# Designing a minibinder for the methyltransferase UbiE/COQ5

Exposed strand edges need hydrogen-bond partners, while oily side chains need shelter from water. This site on the bacterial ubiquinone/menaquinone biosynthesis methyltransferase UbiE/COQ5 presents both, so a binder must align its backbone with the target's strands while fitting around a surface rich in phenylalanine and isoleucine.

Target sequence: MDMLSIARQKSNQVTWIEGDMTQFELKQKFNIITIFCDSLNYLSTDKDVKKTFQTVFHHLSDNGVFIFDVHTAYKMNTLFNNQSYIDETDNVFVGWDAIKGKEPLSVYHEMTFFVMQQDRSYQRFDESHYQRTFYEDTYKNFLKQVGFTDIKTFTDFNIEEHNENAHRLFFVVQK

Starting binder, 81 residues: MRRYIAWVSDDGDDDDDGSSSSLRDILNDLVDKLRKVDLDDVEEVVRIILEGLKEMQHVDPDIRVVLVASDDSKFLFIVHV

Predicted complex (target, then binder):
Amino acid sequence: MDMLSIARQKSNQVTWIEGDMTQFELKQKFNIITIFCDSLNYLSTDKDVKKTFQTVFHHLSDNGVFIFDVHTAYKMNTLFNNQSYIDETDNVFVGWDAIKGKEPLSVYHEMTFFVMQQDRSYQRFDESHYQRTFYEDTYKNFLKQVGFTDIKTFTDFNIEEHNENAHRLFFVVQK
Amino acid sequence: MRRYIAWVSDDGDDDDDGSSSSLRDILNDLVDKLRKVDLDDVEEVVRIILEGLKEMQHVDPDIRVVLVASDDSKFLFIVHV
């Protein structure tokens, strides 16, 4: 799939850049930096997470805000702890094994897709993805080691919520 | 893969105004809203970001790792597909 050609189309207000979140250099400082949709969880090591936070720190203005979301440890230990899921839409059948990984709070998503074609046959696709999270306090320590000082958290999409059984943890971070 | 996780956890309602929007459209809308607020008002900034994230739950990401910088160099969005 040529997703990169779509992503490289310039809009009126944004510029799209393929890059590495652990080490990019945009020669700019930003007032708001986000890492959306558990994108940070694709990093497999604490070293890479800290590199990403360092890179963000260098690109964040003095009064800027860094916002990111991650899978909770609870989600990893319940939904992604050797569980299998099946789902079907009108034209896609998905078999999904969320297999506990070797590293703490890690998972391999082993996904098999059967996608209906125009002739009503199905084409099979297989994907394997790795994700890892850390405990809330571990992320806070990484952020402090990098130099961030103001760290707020909340669960799910509610700024005032602190639910121990939530699946998503948000961080709002300032220098 | 992230798009399938989001669709699997969806409650099955296909009222998908946001799902007809591309990731690009959502990010442009975020930039428009963020340019109208005082960026020192962190609570309002967070609220705007969360609304955009809710819309992203209904969009099929079609790119890998993307760094998206606003033209005025104020906002950077990082998304992995």
């Amino acid at each position: 799939m040529d997703m990169l050609s779509i992503a490289r189309q310039k809009s009126n207000q944004v510029t799209w850049i393929e890059g590495d979140m652990t080490q990019f250099e945009l020669k700019q400082k930003f007032n708001i930096i986000t890492i959306f949709c558990d994108s940070l969880n694709y990093l497999s090591t604490d070293k890479d997470v800290k590199k990403t936070f360092q890179t963000v720190f260098h690109h964040l203005s003095d009064n800027g805000v860094f916002i990111f979301d991650v899978h909770t440890a609870y989600k990893m230990n319940t939904l992604f702890n050797n569980q299998s899921y099946i789902d079907e839409t009108d034209n896609v059948f998905v078999g999904w094994d969320a297999i506990k990984g070797k590293e703490p709070l890690s998972v391999y998503h082993e996904m098999t897709f059967f996608v209906m074609q125009q002739d009503r046959s199905y084409q099979r696709f297989d994907e394997s993805h790795y994700q890892r999270t850390f405990y809330e306090d571990t992320y806070k320590n990484f952020l402090k080691q990098v130099g961030f000082t103001d760290i707020k958290t909340f669960t799910d999409f509610n700024i005032e919520e602190h639910n121990e059984n939530a699946h998503r943890l948000f961080f709002v971070v300032q220098k | 893969m992230r798009r399938y996780i989001a669709w699997v956890s969806d409650d099955g309602d296909d009222d998908d105004d946001g799902s007809s929007s591309s990731l690009r459209d959502i990010l442009n809308d975020l930039v428009d809203k963020l340019r109208k607020v005082d960026l020192d008002d962190v609570e309002e900034v967070v609220r705007i970001i969360l609304e955009g994230l809710k819309e992203m739950q209904h969009v099929d990401p079609d790119i890998r790792v993307v760094l998206v910088a606003s033209d005025d160099s104020k906002f950077l969005f990082i998304v992995h597909v």

All structures and effects on binding described here are computed predictions, not laboratory measurements. Each candidate mutates the binder and is compared with the baseline, the best design so far.

## The strands and helices facing the target's sheet

Problem 1. What does Leu76Ile do in the binder's second strand?

Solution. It is expected to hurt. In the baseline, Leu76 nestles among target Phe24, Leu26, Phe30 and Ile33, while its backbone pairs with target Ile32 and Thr34. Isoleucine is equally oily but branches nearer the backbone, which may fit less well. The candidate has no reliable binding arrangement, so its contacts cannot confirm this.

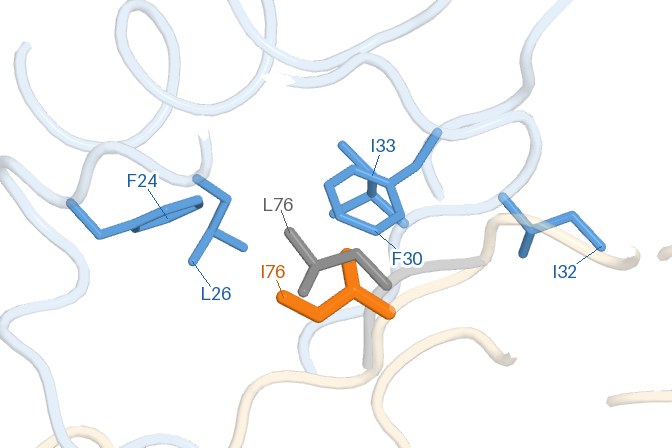
Leu76Ile beside target Phe24, Leu26, Phe30, Ile32 and Ile33, with the old side chain gray, the new one orange and target residues blue. Dashes in these pictures mark polar contacts in a single prediction; some don't hold up in repeat predictions, and the text doesn't count them.

Problem 2. How does Leu34Glu, in the second helix, fare?

Solution. The mutation is predicted to be harmful. Leu34 rests against target Ile32, and with glutamate the binder can no longer be placed with certainty. A carboxylate is costly to strip of water, and an isoleucine neighbor probably offers nothing in return.

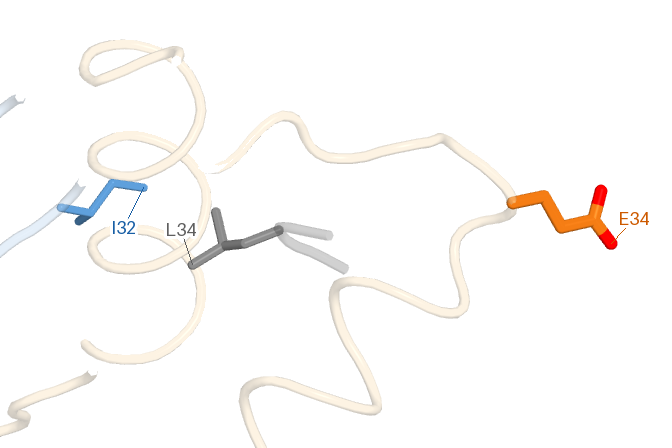
Leu34Glu near target Ile32, with the candidate laid onto the earlier design's pose.

Problem 3. What follows from Ile49Lys in the third helix?

Solution. Lysine here is expected to hurt. Ile49 covers target Thr34, Phe36 and Ile67, a largely nonpolar patch. No trustworthy complex emerges for the candidate, plausibly because the new positive charge would be buried without a partner.

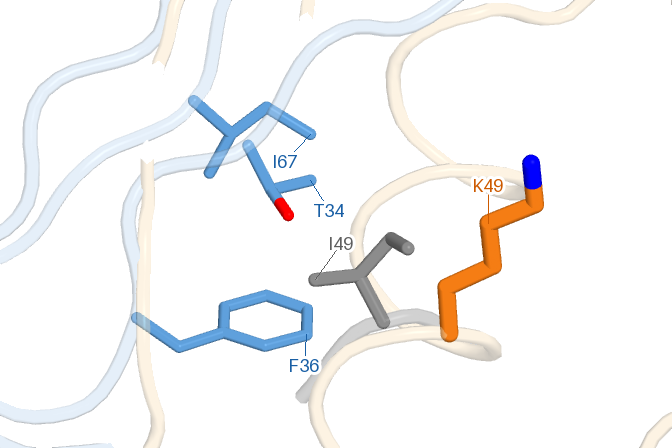
Ile49Lys near target Thr34, Phe36 and Ile67, with the candidate laid onto the earlier design's pose.

Problem 4. What is the effect of Arg35Ser in the second helix?

Solution. This is predicted to be harmless, though no improvement. Arg35 hydrogen-bonds to target Gln13, whereas the short serine makes no lasting contact. The bond seems dispensable, perhaps because water can satisfy the same polar groups.

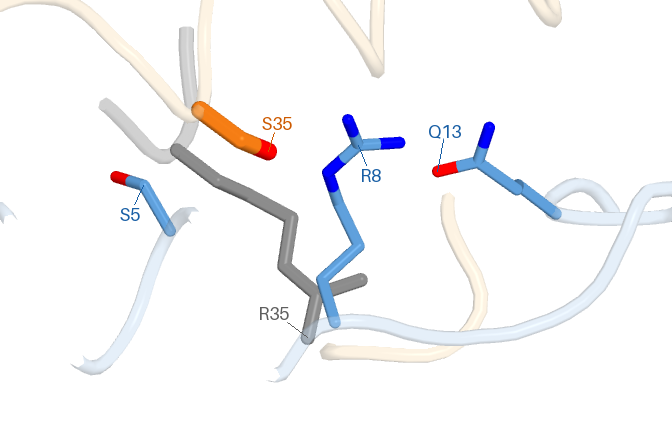
Arg35Ser with target Ser5, Arg8 and Gln13.

Problem 5. What happens when Leu30Lys, in the second helix, accompanies Leu76Ile?

Solution. The pair is expected to make little difference. Leu30 lies against target Phe36, but lysine finds no stable partner. Ile76 keeps the backbone pairing and touches target Phe24, Phe30 and Ile33, losing Leu26. The binder shifts: its Met56 and Val79 leave target Phe36, while its Gln57 gains a hydrogen bond to target Arg168. These contacts do not explain why Leu76Ile is tolerated here but not alone. The starting design remains the baseline.

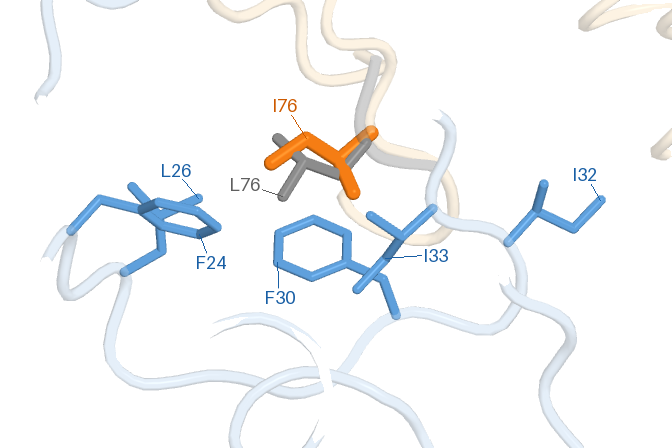
Leu76Ile in the double mutant, among target Phe24, Leu26, Phe30, Ile32 and Ile33.

Problem 6. How do Val42Ala and Gln57His, both in the third helix, fare together?

Solution. They are predicted to be harmful. In the baseline, binder Val42 meets target Val65, and binder Gln57 lies against target Phe157. Alanine offers less nonpolar surface, and histidine replaces a flexible amide with a ring. The candidate's placement is too uncertain to interpret, and neither mutation can be blamed individually.

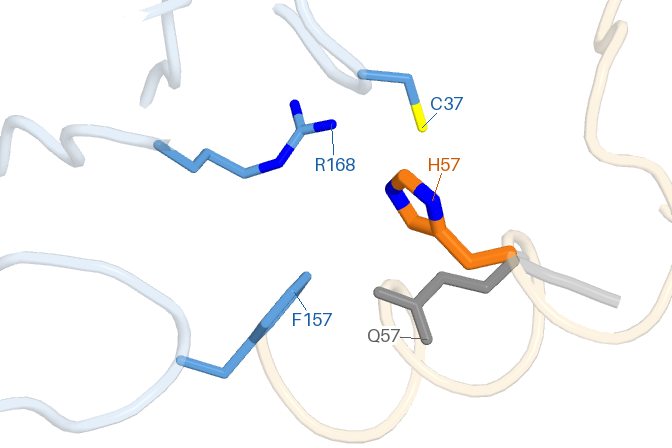
Gln57His near target Cys37, Phe157 and Arg168.

## The loop before the first strand

Problem 7. What does Ile63Pro do in this loop?

Solution. It is expected to help greatly. Neither residue makes sustained contact with the target, but elsewhere binder Leu53 gains target Cys37 and Asp69, and binder Val65 gains target Gly19. Proline restricts backbone rotation, so it may hold the loop in a shape that seats the neighboring helix and strand better. This candidate becomes the baseline.

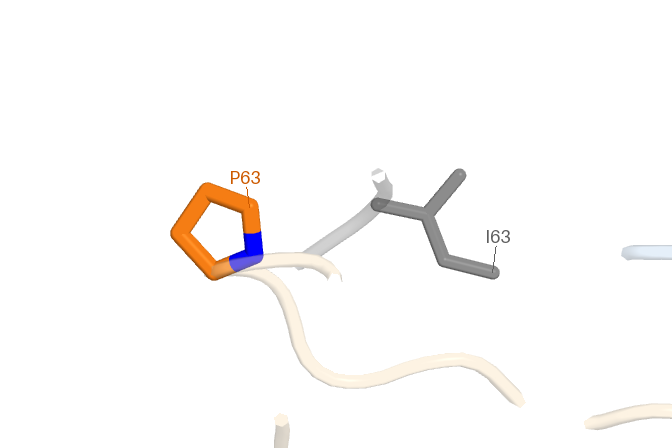
Ile63Pro, with the old binder laid onto the new pose and no target residue close enough to draw.

Problem 8. What about Asp62Gly, one position earlier?

Solution. This mutation is predicted to be helpful. Contacts offer no explanation, since neither aspartate nor glycine engages the target consistently. Glycine allows backbone angles that other residues resist and might ease the turn beside Pro63. The baseline now carries both loop mutations.

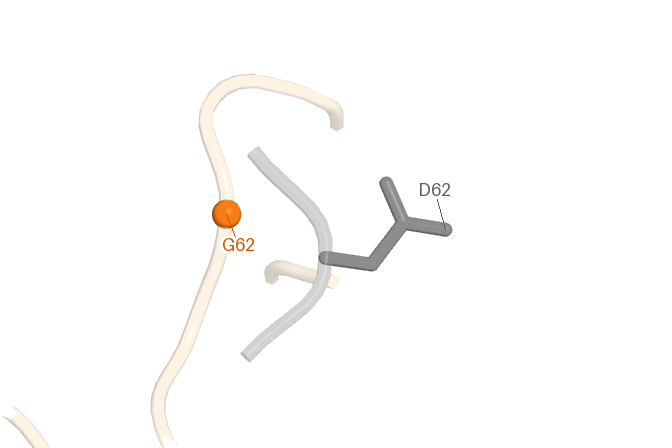
Asp62Gly, with the old binder laid onto the new pose and no target residue near enough to show.

## The two strands and their surroundings

Problem 9. What results from Asp71Met, in the loop between the strands, combined with Leu76Ile?

Solution. The combination is expected to hurt badly. Asp71 rests on target Gln13 and forms a backbone hydrogen bond with it, whereas methionine only grazes target Gln28. Ile76 stays paired with the target strand but loses target Phe24. The binder moves, and its Leu53 leaves target Cys37. A disturbed loop and a poorer fit at position 76 could both contribute.

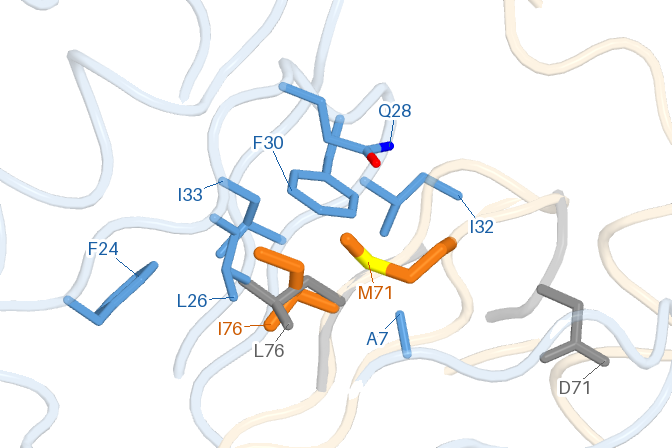
Leu76Ile and Asp71Met with target residues including Phe24, Leu26, Gln28, Phe30 and Ile33.

Problem 10. How do Leu50Thr, in the third helix, and His80Pro, at the end of the second strand, affect the design?

Solution. Together they are expected to help. The smaller Thr50 retains target Phe154 and Phe170 but gives up Phe157. His80 touches target Ser39 and Tyr42, with a backbone hydrogen bond to Ser39; proline instead settles against target Phe36 and Cys37, a reasonable setting for its nonpolar ring.

Elsewhere, binder Pro63 reaches target Tyr42 and His129, and binder Glu43 meets target Ile159, although binder Val42 loses target Val65. The gain may come from this repacking, but it cannot be assigned to either mutation. Both join the baseline.

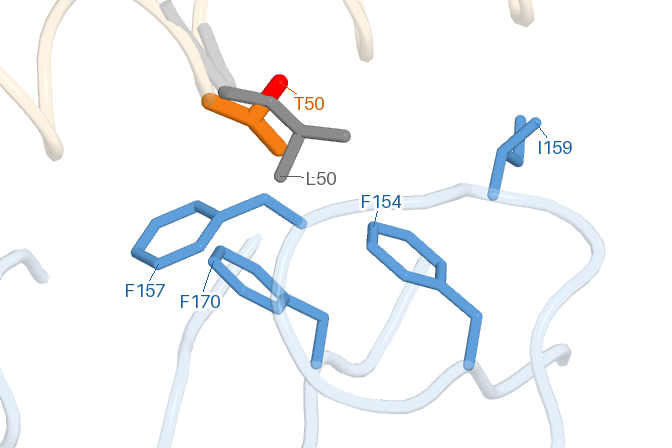
Leu50Thr beside target Phe154, Phe157, Ile159 and Phe170.

Problem 11. What does Val65Ala do in the binder's first strand?

Solution. Alanine is predicted to be harmless. Valine presses against target Met21, while alanine merely brushes target Gly19, Met21 and Ser39. The salt bridge from binder Arg64 to target Glu18 also disappears, as do contacts from the binder's first helix to target Trp96 and Phe113. These interactions appear to matter little here, and the baseline keeps valine.

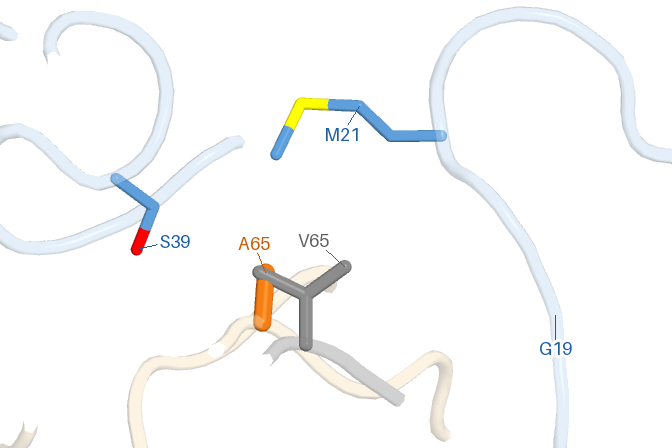
Val65Ala near target Gly19, Met21 and Ser39.

Problem 12. What is the effect of Gln57Asn in the third helix?

Solution. Essentially no change is expected. In this baseline, Gln57 only skims target Phe157 and Arg168. Asparagine carries the same amide on a shorter stalk and skims those residues and target Cys37, so there is probably little to gain or lose. Glutamine stays.

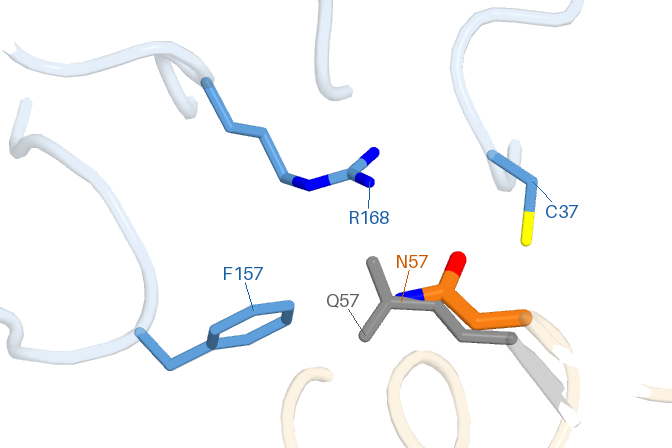
Gln57Asn near target Cys37, Phe157 and Arg168.

Problem 13. How does Leu76Val fare in the second strand?

Solution. It is predicted to be very harmful. Valine preserves the backbone bonds to target Ile32 and Thr34 and still touches Phe30 and Ile33, but loses Phe24 and Leu26. Binder Pro63 also parts from target Tyr42.

Valine generally suits strands, so reach is the likelier problem. Whenever a replacement at position 76 gives an interpretable complex, it covers less of this cluster than leucine does, although the candidate with Leu30Lys shows that a partial loss can be absorbed.

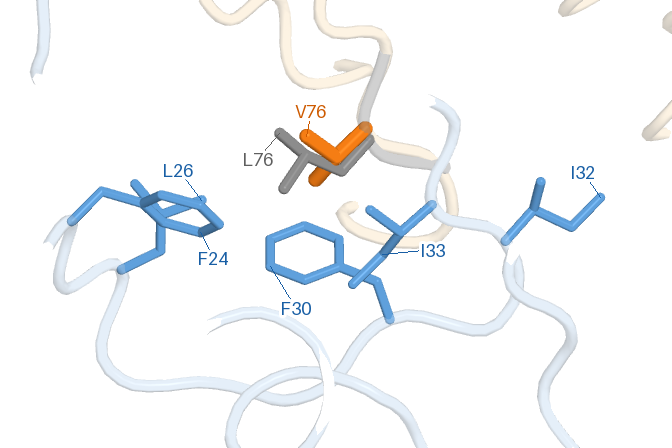
Leu76Val among target Phe24, Leu26, Phe30, Ile32 and Ile33.

Problem 14. What follows from Phe75Tyr in the same strand?

Solution. The swap is predicted to be harmless. Both rings lie against target Ile32, so the added hydroxyl apparently leaves the useful aromatic surface intact. Target Trp96 exchanges binder Val8 for binder Met1 as a partner. With no advantage, the mutation is not carried forward.

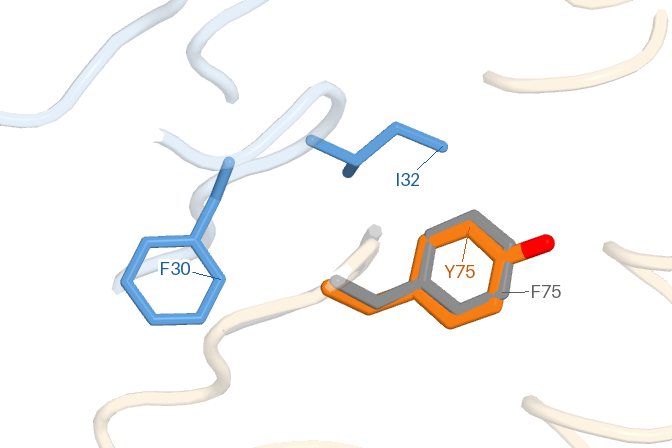
Phe75Tyr beside target Phe30 and Ile32.

Problem 15. What happens with Arg35Ile in the second helix and Ala69Gly in the first strand?

Solution. This pair is expected to hurt severely. Ile35 loses arginine's hydrogen bond to target Gln13. Gly69 keeps the backbone bond to target Thr15 but lacks the methyl group that touches target Phe30. The binder shifts, and its Tyr4, Val8 and Glu43 lose target Phe113, Trp96 and Ile159, respectively.

Since Arg35Ser loses the same Gln13 bond without a predicted penalty, suspicion falls on glycine, which can loosen a strand. Neither mutation is tested alone, however, and isoleucine may bring its own cost.

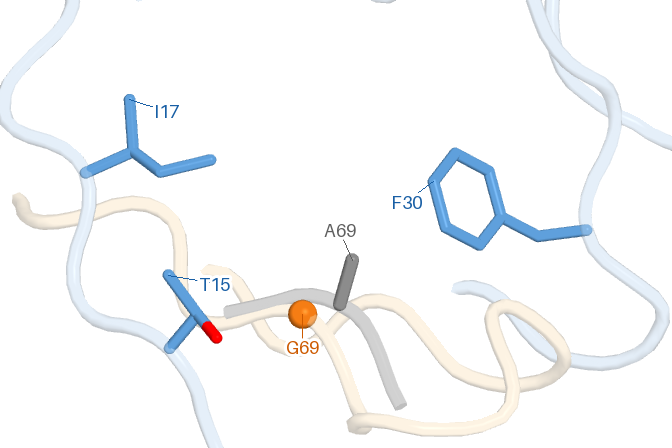
Ala69Gly near target Thr15, Ile17 and Phe30.

## The inner face of the third helix

Problem 16. What does Leu53Ala do in this helix?

Solution. It is predicted to be harmless. Leu53 spans target Phe36, Cys37, Asp69, Phe157 and Phe170, while alanine keeps only Phe36 and Phe170. Binder Thr50 moves from target Phe170 to Phe157, and binder Gln57 leans on Phe157 and hydrogen-bonds to target Arg168. These neighbors may compensate for the missing bulk. The baseline is unchanged.

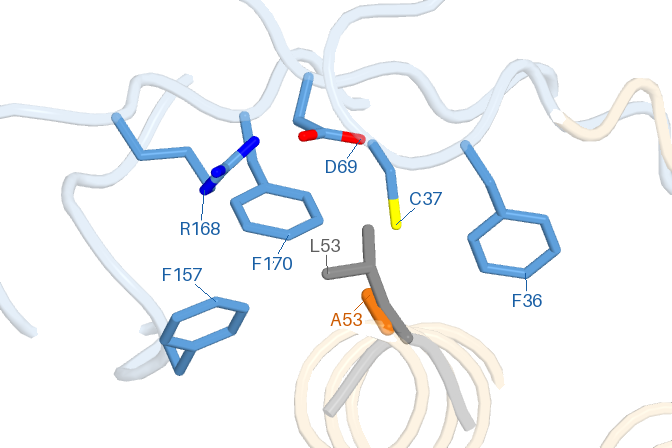
Leu53Ala among target Phe36, Cys37, Asp69, Phe157, Arg168 and Phe170.

Problem 17. How does Val45Ile, nearer the start of the helix, fare?

Solution. It is expected neither to help nor to hurt. Both side chains contact target Ile32, and binder Leu39 gains target Ile32 and Asn63. There seems to be room for the extra carbon but no reward for it, so valine remains.

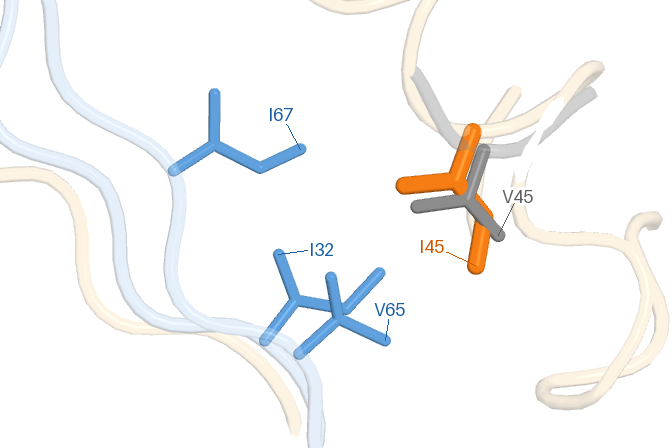
Val45Ile near target Ile32, Val65 and Ile67.

Problem 18. What is the effect of Leu53Ser in the same helix?

Solution. Serine is predicted to be harmless, with no gain over the baseline. Like alanine, it retains only target Phe36 and Phe170 from leucine's contacts, while binder Thr50 and Gln57 take up target Phe157 and Gln57 bonds to target Arg168. The same adjustment apparently accommodates a small polar residue too.

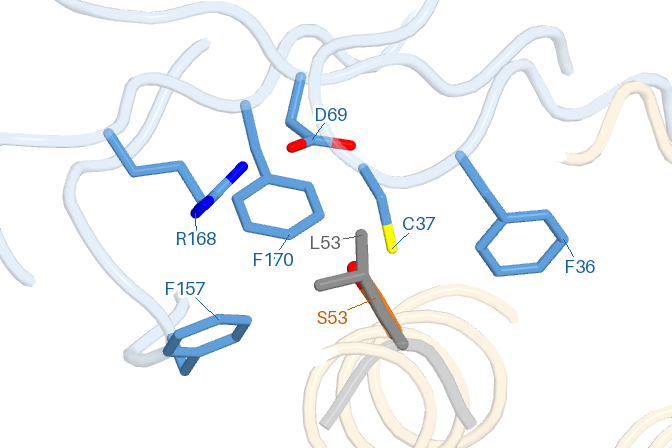
Leu53Ser among target Phe36, Cys37, Asp69, Phe157, Arg168 and Phe170.

## The whole interface

The best design comes from Problem 10 and carries Leu50Thr, Asp62Gly, Ile63Pro and His80Pro. Together these are expected to help greatly relative to the start, and the interface is predicted with confidence.

Final binder: MRRYIAWVSDDGDDDDDGSSSSLRDILNDLVDKLRKVDLDDVEEVVRIITEGLKEMQHVDPGPRVVLVASDDSKFLFIVPV

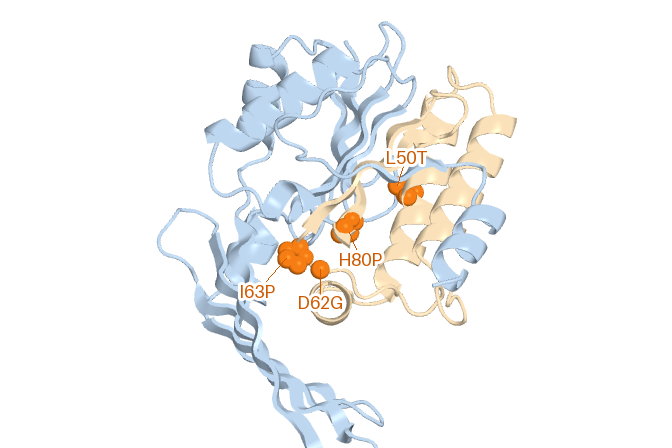
The final complex, with the target pale blue, the binder pale orange and the side chains that differ from the start as orange spheres.

The predictions favor a binder whose strands pair with target Thr15 and Ile17 on one side and Ile32, Thr34 and Phe36 on the other. They favor leucine at binder position 76, reaching across target Phe24, Leu26, Phe30 and Ile33, and nonpolar residues at 34 and 49, covering target Ile32 and Phe36. Away from this core, Gly62 and Pro63 are preferred in the loop, and Thr50 and Pro80 are supported as a pair.

There is more freedom elsewhere: the binder tolerates serine at 35, isoleucine at 45, small residues at 53, asparagine at 57, alanine at 65 and tyrosine at 75. The predictions argue against glutamate at 34, lysine at 49 and, in most settings, side chains that branch near the backbone at 76. Alanine at 69 and aspartate at 71 are prudent to keep, although the evidence for each comes only from a double mutant.